Successive Side-Chain Replacements in a Nanobody against the Disulfide Oxidoreductase YuzD

The target was the disulfide oxidoreductase YuzD from Listeria, possibly a single domain of it, and the binder was a nanobody. Residues are numbered sequentially along each chain as shown.

Target sequence: MDRKVGNKMTEAVTIYVYGSSIPCASCVGAPSSKETEEWLRAAIRRKFPEQSFRVTYVDIFDPPNQQETRQLAEKIVEEDYIYPVIVVDNEVVAEGNPRLKDIYAIMLDRGYIAQPS

Starting binder sequence, the first baseline: QVQLQESGGGLVQPGGSLRLSCAASGSTSGILAMGWYRQVPGKERELVATITSGGRTSFADSARGRFTISRGNAKNTVYLQMNNLKPEDTAVYYCWSIDRSGGLEQTWGQGTQVTVSS

Modelled complex:
């Protein structure tokens, strides 16, 4: 689906979930960051079934060899962020488990069409 | 460049304790975190515990409440105290570190065997 007028292609939103397979000390009782990534992908797919998107997990202790990803992973480790850390368009949008309403608002702002139920 | 050397593995009965040690040498001033992974043959390595340069710790659910991780006075040695050991804890334990050289370089030790058996 082309969400822009003219010759430009609309890019699918990519949501990055930075974290670890184990919870940080202050995160006892919360889902792991990997579980959050899986849960978030399923929730967004159900809410916005007509348009593609990507949810990508980044292990902060073994990030991919990409400068922006490595820099944020280093910062998360060094500054003891609460993970998961949710990133859209290189901006942190949540620290800790995200609220779905906030993620849905971002998707709507990017032109995604929500399913009513 | 960082080098890691583990020690302290061995055979222990269920309910027993072991303390693993990991000594880091080389260019250690850039280390951001150290920790322990374990691997059972035929399975993927799993993260067990971490300690950051700021002293903050994290544990897998399987280890929480039974294991502690600490740093020695020289700060280049990390310890994993494993209490109330269970047969499920049997694995090769690898010390691991990340450092800021090259943008989060990983270093791994050679591994030390922990066997929990009657």
């Amino acid at each position: 689906m082309d969400r822009k007028v003219g010759n430009k292609m609309t890019e699918a939103v990519t949501i990055y979930v930075y974290g670890s397979s184990i919870p940080c000390a202050s995160c006892v009782g919360a889902p792991s960051s990997k579980e959050t990534e899986e849960w978030l992908r399923a929730a967004i797919r159900r809410k916005f079934p007509e348009q593609s998107f990507r949810v990508t997990y980044v292990d902060i202790f073994d990030p991919p060899n990409q400068q922006e990803t490595r820099q944020l992973a280093e910062k998360i480790v060094e500054e003891d962020y609460i993970y998961p850390v949710i990133v859209v368009d290189n901006e942190v949008v949540a620290e800790g488990n995200p609220r779905l309403k906030d993620i849905y608002a971002i998707m709507l702002d990017r032109g995604y069409i929500a399913q009513p139920s | 460049q960082v080098q890691l050397q583990e020690s302290g593995g061995g055979l222990v009965q269920p309910g027993g304790s072991l303390r693993l040690s990991c000594a880091a040498s080389g260019s250690t001033s850039g280390i951001l975190a150290m920790g322990w992974y374990r691997q059972v043959p035929g399975k993927e390595r799993e993260l067990v515990a971490t300690i950051t340069s700021g002293g903050r710790t994290s544990f897998a659910d399987s280890a929480r409440g039974r294991f502690t991780i600490s740093r020695g006075n020289a700060k280049n040695t990390v310890y994993l105290q494993m209490n109330n050991l269970k047969p499920e804890d049997t694995a090769v334990y690898y010390c691991w570190s990340i450092d800021r050289s090259g943008g989060l370089e990983q270093t791994w030790g050679q591994g030390t065997q922990v066997t929990v058996s009657s």

No binding was measured in this work; the structures and the binding outcomes alike were computed.

The first variant carried I98A + Q106R, both in CDR3 of the binder. Following I98A + Q106R, the binder was predicted to bind the target less tightly than the baseline, which was therefore kept. Neither design was placed on the target with any confidence, so no contact could be compared. The replacements cut a large hydrophobic side chain down to a methyl group and exchanged a neutral amide for a longer, positively charged side chain. Either change could have been unfavorable, and the pair did not separate them.

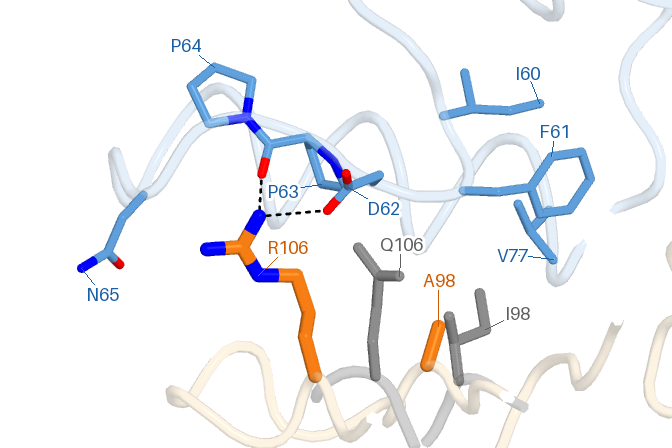
Close-up of I98A + Q106R with the target's Ile60, Phe61, Asp62, Pro63 and Val77 among the residues drawn; the old side chains are gray, the new ones orange and the target's residues blue. Here and below, any dashes link polar atoms that lie close in one sampled model; the text counts only contacts that most of the models share.

The next variant combined S53T in CDR2 with Q106M in CDR3. Per the model, binding after S53T + Q106M, relative to the baseline, moved downward, and the baseline stood. Again the binder had no dependable position on the target, before or after. Ser to Thr added only a methyl group and kept the hydroxyl, whereas Gln to Met removed a polar amide. The loss of that amide may have been the more costly change, but the contacts could not confirm it.

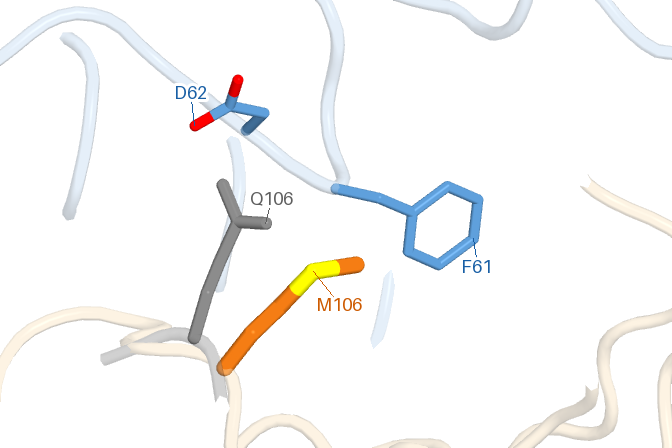
Close-up of Q106M with the target's Phe61 and Asp62.

The third variant carried R100H + L104R, both in CDR3. R100H + L104R made predicted binding weaker, and neither replacement was retained. The model gave no reliable contacts for the old or the new side chains. The pair weakened or removed a positive charge at position 100 and introduced one at position 104, where a hydrophobic side chain had been. This rearrangement of charge possibly suited the target poorly, although the share of each replacement remained unknown.

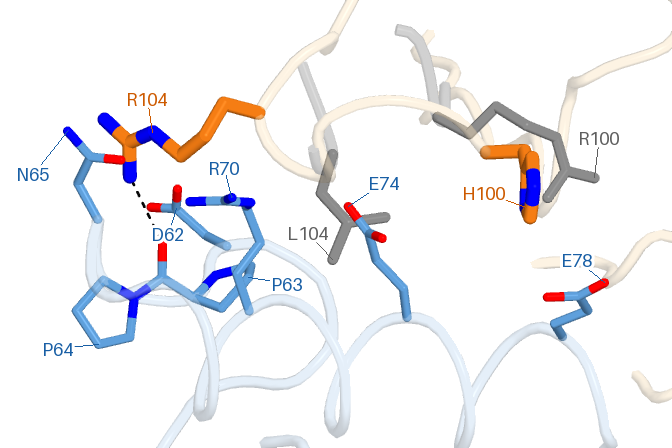
Close-up of R100H + L104R with the target's Asp62, Pro63, Arg70, Glu74 and Glu78 among the residues drawn.

A single change was then made to the binder in CDR3: L104Y. The predicted outcome for binding was a decline, and Leu104 stayed in the baseline. Because this replacement was made alone, the decline belonged to it. Tyr is larger than Leu, aromatic, and carries a hydroxyl group, so its size or its polarity may have been unwelcome. With neither design confidently docked, the contacts could not say which.

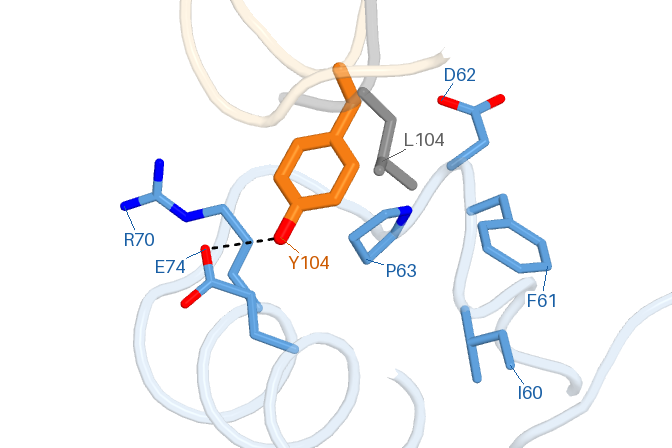
Close-up of L104Y, with the old binder laid onto the new pose and the target's Phe61, Asp62, Pro63, Arg70 and Glu74 among the residues drawn.

The following variant joined L32F in CDR1 to I98A in CDR3. Following L32F + I98A, the binder was predicted to bind the target less tightly, and the baseline was unchanged. No trustworthy placement was available on either side of the comparison. I98A had already appeared in a variant that declined, again with a partner. The loss of hydrophobic surface at position 98 was thus a plausible common cause, but the larger aromatic ring at position 32 could not be excluded.

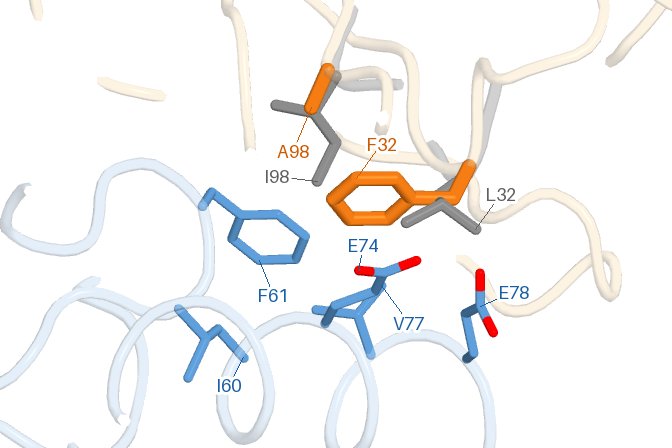
Close-up of L32F + I98A with the target's Ile60, Phe61, Glu74, Val77 and Glu78.

The next variant carried F59L, in CDR2. Per the model, binding after F59L, relative to the baseline, moved upward, and F59L was carried into a new baseline. Phe59 had no dependable contacts to describe. With Leu59 the model settled on a position: the backbone of residue 59 hydrogen-bonded to the backbone of the target's Pro23, and the Leu side chain lay against the target's Ala25. A smaller, flexible aliphatic side chain may simply have suited this small hydrophobic neighbor better than a bulky ring.

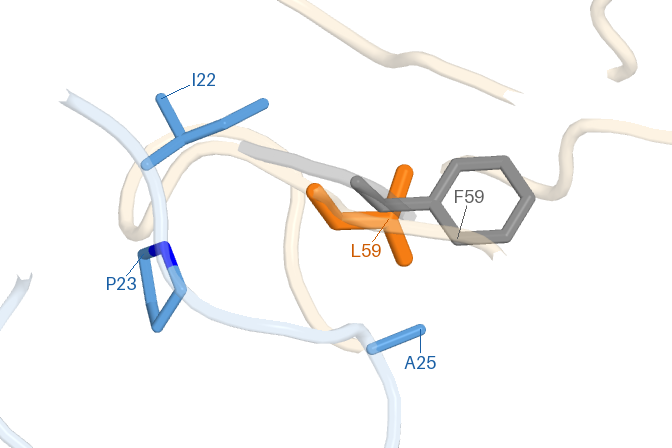
Close-up of F59L with the target's Ile22, Pro23 and Ala25.

Two neighbors in CDR2 were then replaced together: S58F + L59I. S58F + L59I made predicted binding no different, to within the resolution of the ranking, and the baseline was kept. Ser58 had touched the target's Ile22 and hydrogen-bonded to its Tyr83; Phe58 instead packed against Ser20, Ile22, Cys24, Phe61 and Tyr83. Ile59 kept both contacts of Leu59. Elsewhere, the binder's Thr52 lost a hydrogen bond to the target's Asp80, and Arg64 lost one to the backbone of Ala25. The extra hydrophobic contact was probably offset by such polar losses.

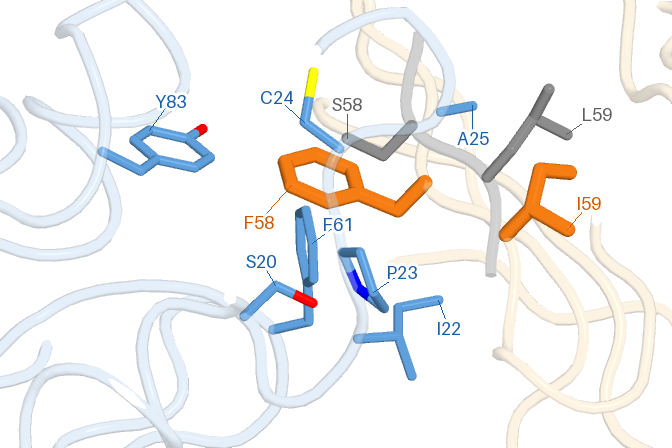
Close-up of S58F + L59I with the target's Ser20, Ile22, Pro23, Cys24, Ala25, Phe61 and Tyr83.

A change was made to the binder in CDR1 and CDR2: A33V + S58T. The predicted outcome for binding was a large decline, and the baseline remained in place. Ala33 had rested on the target's Phe61, while Ser58 had contacted Ile22 and Tyr83. In the variant the model no longer placed the binder reliably, so these contacts could not be traced. Both replacements added bulk while preserving the general character of the side chain, which suggests limited room at one position or both. The contacts did not reveal which.

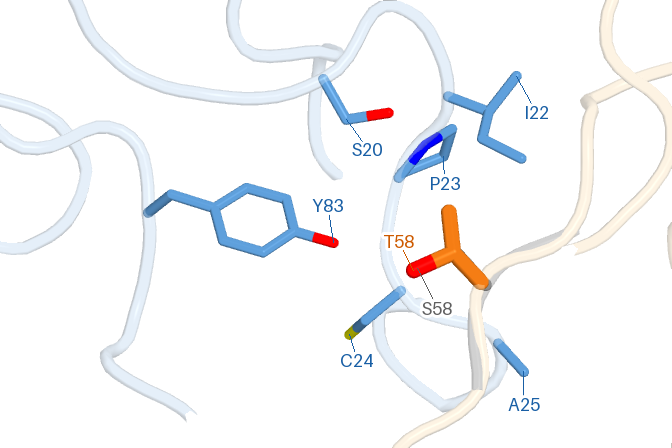
Close-up of S58T, with the variant laid onto the earlier design's pose and the target's Ser20, Ile22, Pro23, Cys24, Ala25 and Tyr83.

The next variant carried W96S + I98A, both in CDR3. Following W96S + I98A, the binder was predicted to bind the target much less tightly, and the baseline was retained. Trp96 and Ile98 had both packed against the target's Phe61, and after their replacement no dependable placement was left. Ser is small and polar and Ala offers little surface, so the loss of hydrophobic cover over Phe61 was a likely reason. The two contributions could not be divided.

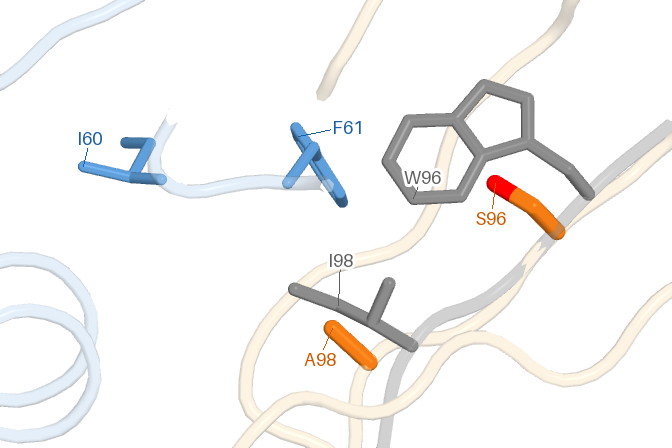
Close-up of W96S + I98A with the target's Ile60 and Phe61.

Another variant paired S58N in CDR2 with R100F in CDR3. Per the model, binding after S58N + R100F, relative to the baseline, moved sharply downward, and neither replacement was kept. Arg100 had formed salt bridges with the target's Glu74 and Glu78, and Ser58 had met Ile22 and Tyr83. The variant had no reliable position on the target. Phe carries no charge and could not replace the salt bridges, which probably mattered, although S58N may have contributed as well.

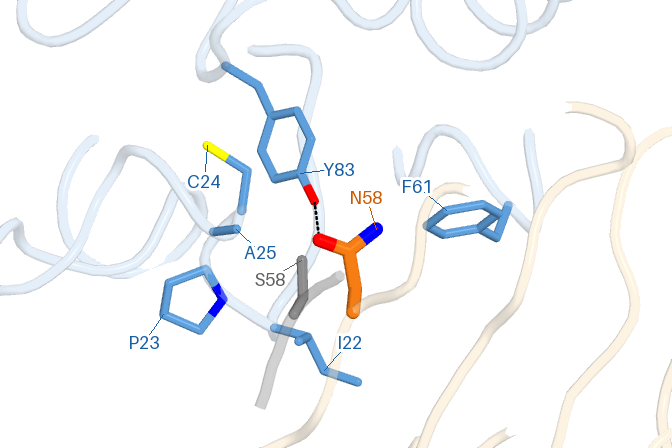
Close-up of S58N with the target's Ile22, Pro23, Cys24, Ala25, Phe61 and Tyr83.

The variant that followed contained one replacement in CDR2, L59G. L59G made predicted binding weaker, and Leu59 remained in the baseline. The backbone hydrogen bond to the target's Pro23 survived, but the packing against Ala25 disappeared with the side chain. Hydrogen bonds from the binder's Arg56 to the backbone of the target's Tyr81, and from Arg64 to the backbone of Cys24 and Ala25, were lost too. The missing hydrophobic side chain was the simplest explanation, since the backbone contact alone did not preserve predicted binding.

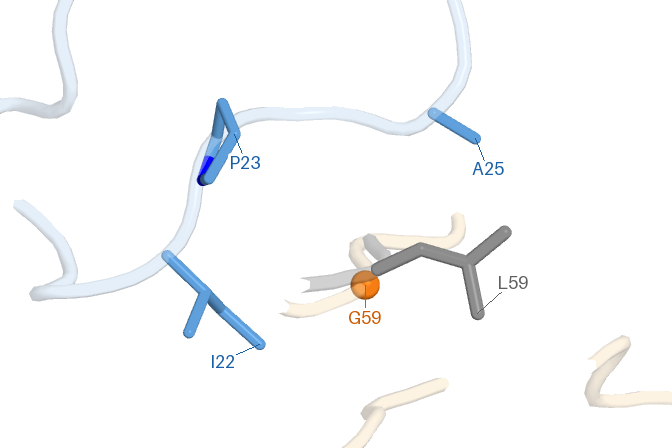
Close-up of L59G with the target's Ile22, Pro23 and Ala25.

A change was made to the binder in CDR3: I98N + G102L. The predicted outcome for binding was an improvement, and both replacements entered the new baseline. Ile98 had packed against the target's Phe61; the Asn98 side chain instead hydrogen-bonded to the backbone of that residue. Position 102 had no lasting contact with the target as Gly or as Leu. The new polar contact may have helped, but the pair was never separated, and an indirect effect of Leu102 remained possible.

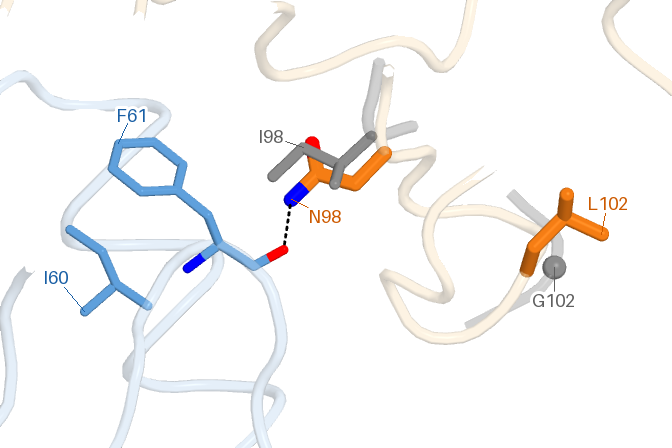
Close-up of I98N + G102L with the target's Ile60 and Phe61.

The next variant combined L59I in CDR2 with N98F in CDR3. Following L59I + N98F, the binder was predicted to bind the target about as tightly as the baseline, which was kept. Ile59 reproduced the contacts of Leu59 with the target's Pro23 and Ala25. Phe98 gave up the hydrogen bond to the backbone of Phe61 and packed against Phe61, Pro63 and Val77. Meanwhile, the binder's Leu32, Thr52 and Leu104 lost packing against Glu74, Val77 and Pro63, respectively. The large aromatic ring probably gained surface at its neighbors' expense.

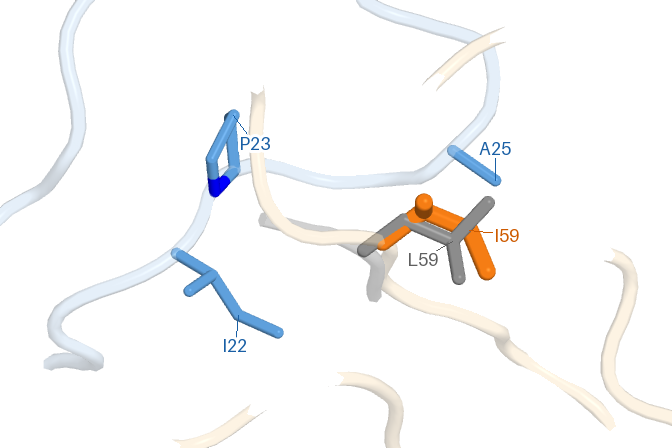
Close-up of L59I with the target's Ile22, Pro23 and Ala25.

R56H, in CDR2, was then tried alone. Per the model, binding after R56H, relative to the baseline, moved neither clearly up nor down, and Arg56 was kept. The Arg side chain had hydrogen-bonded to the backbone of the target's Asp80 and Tyr81 and packed on Asp80; His56 hydrogen-bonded to Asp80 and still packed on it. Backbone hydrogen bonds from the binder's Thr57 and Leu59 to Ala25 and Pro23 were no longer seen, while Leu32 gained contact with Val77. Both side chains can offer a polar partner to Asp80, which may explain the near balance.

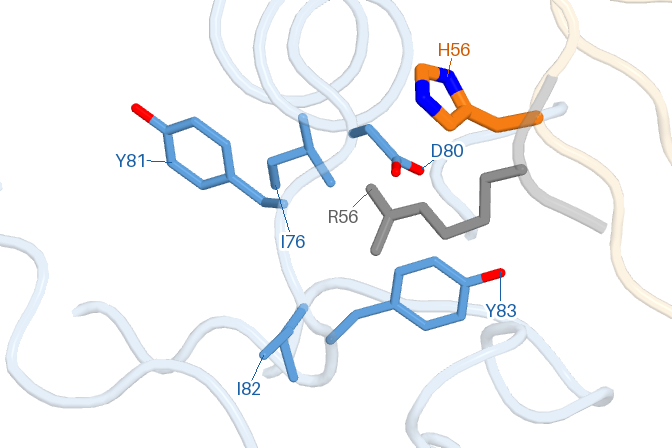
Close-up of R56H with the target's Ile76, Asp80, Tyr81, Ile82 and Tyr83.

The next variant carried L104G, in CDR3. L104G made predicted binding weaker, and the baseline was unchanged. Leu104 had packed against the target's Pro63, Ala73 and Glu74, whereas Gly104 had only a marginal contact with Arg70. The salt bridge between the binder's Arg100 and the target's Glu74 was lost as well. The absence of a hydrophobic side chain at position 104 probably accounted for much of the decline.

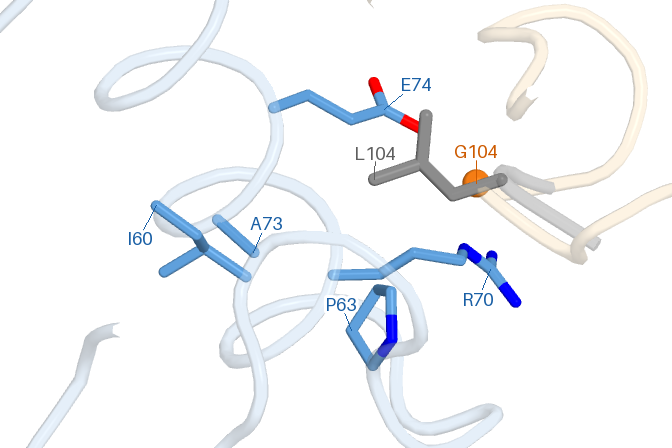
Close-up of L104G with the target's Ile60, Pro63, Arg70, Ala73 and Glu74.

A change was made to the binder in CDR2: R56H + S58L. The predicted outcome for binding was an improvement, and both replacements were carried forward. His56 again met the target's Asp80. Ser58 had touched Ile22 and hydrogen-bonded to Tyr83; Leu58 packed against Ile22, Pro23, Cys24, Phe61 and Tyr83. R56H alone had made little difference to the same baseline, so the gain probably came from S58L, or from S58L acting together with His56. Leu covered more of this largely hydrophobic surface than Ser could.

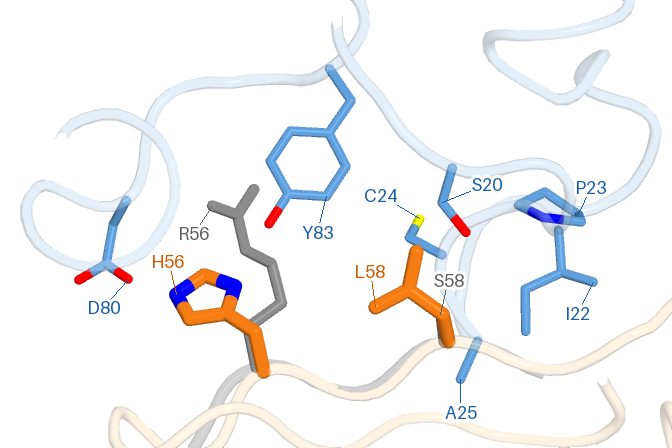
Close-up of R56H + S58L with the target's Ser20, Ile22, Pro23, Cys24, Ala25, Asp80 and Tyr83.

L59G was then examined in this new background. Following L59G, the binder was predicted to bind the target less tightly, and Leu59 was retained. As before, the backbone hydrogen bond to the target's Pro23 persisted while the side-chain packing on Ala25 vanished. The binder's Arg64 also lost its packing on Ala25 and its hydrogen bond to the backbone of that residue. The repeated decline supported the inference that position 59 needed a hydrophobic side chain, even with Leu58 beside it.

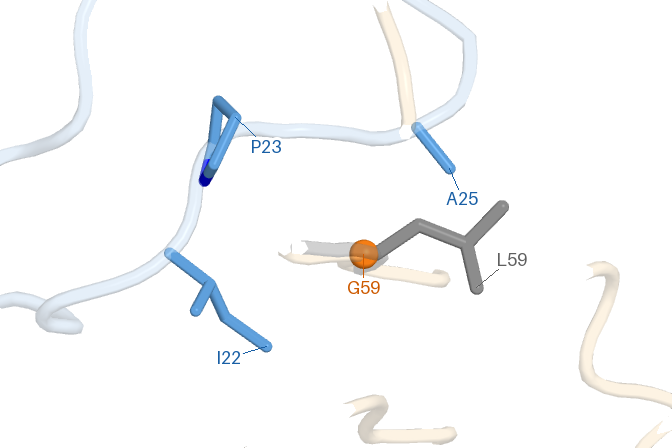
Close-up of L59G with the target's Ile22, Pro23 and Ala25.

The last variant carried L58S in CDR2 and N98D in CDR3. Per the model, binding after L58S + N98D, relative to the baseline, moved far downward, and the baseline stood. The broad packing of Leu58 and the hydrogen bond from Asn98 to the backbone of the target's Phe61 could no longer be traced, because the variant had no dependable placement. Ser58 beside His56 had been tolerated earlier with Asn98 present, so N98D probably caused much of the collapse. Its negative charge may have been unfavorable near the target's acidic residues.

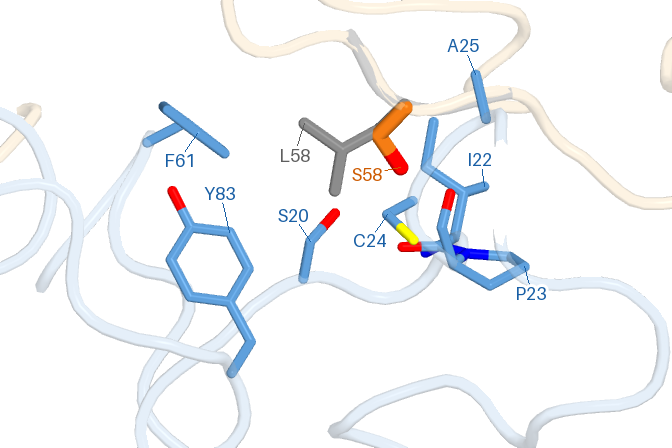
Close-up of L58S, with the variant laid onto the earlier design's pose and the target's Ser20, Ile22, Pro23, Cys24, Ala25, Phe61 and Tyr83.

The overall best design was therefore the one that had gained R56H + S58L, on top of F59L and I98N + G102L. It was predicted to bind far better than the starting binder, with moderate confidence in its interface.

Final binder sequence: QVQLQESGGGLVQPGGSLRLSCAASGSTSGILAMGWYRQVPGKERELVATITSGGHTLLADSARGRFTISRGNAKNTVYLQMNNLKPEDTAVYYCWSNDRSLGLEQTWGQGTQVTVSS

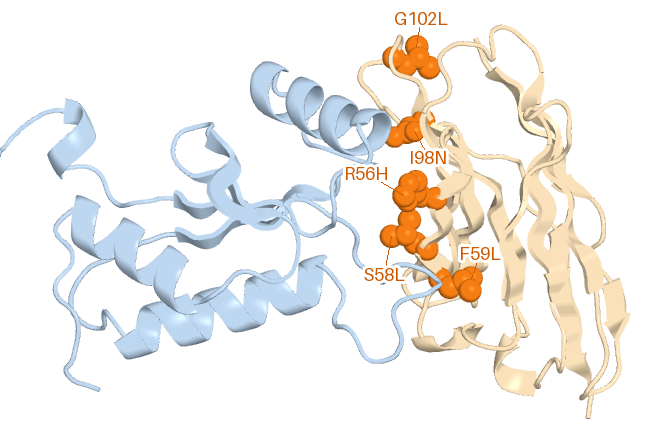
The whole final complex, with the target in pale blue, the binder in pale orange and the side chains that differ from the start shown as orange spheres.

Taken together, the predictions favored a binder that covered the target's hydrophobic surface around Ile22, Pro23, Ala25, Phe61 and Pro63 and met the acidic residues beside it with polar or positively charged groups. In CDR2, position 59 favored a mid-sized aliphatic side chain: Leu was better than Phe, Gly was worse twice, and Ile seemed tolerated, though only in pairs. Position 58 favored Leu, probably for its packing. Phe there brought no gain, and Thr and Asn appeared only in paired variants that declined sharply. Position 56 accepted Arg or His opposite Asp80.

In CDR3, position 104 favored Leu; Gly and Tyr were each worse alone, and Arg was worse in a pair. Position 98 suited Asn, though its gain came together with G102L. Phe was tolerated in a pair, Ala accompanied a decline each time, and Asp was best avoided. The evidence for keeping Trp96 against Phe61, Arg100 against Glu74 and Glu78, and Gln106 near Phe61 and Asp62 was consistent but came only from paired replacements. The same caution applied to Leu32 and the small Ala33 in CDR1. For a new binder, the predictions thus favored aliphatic side chains over the hydrophobic surface and a positive charge facing the glutamates. They disfavored glycine at packed positions and a negative charge near Phe61.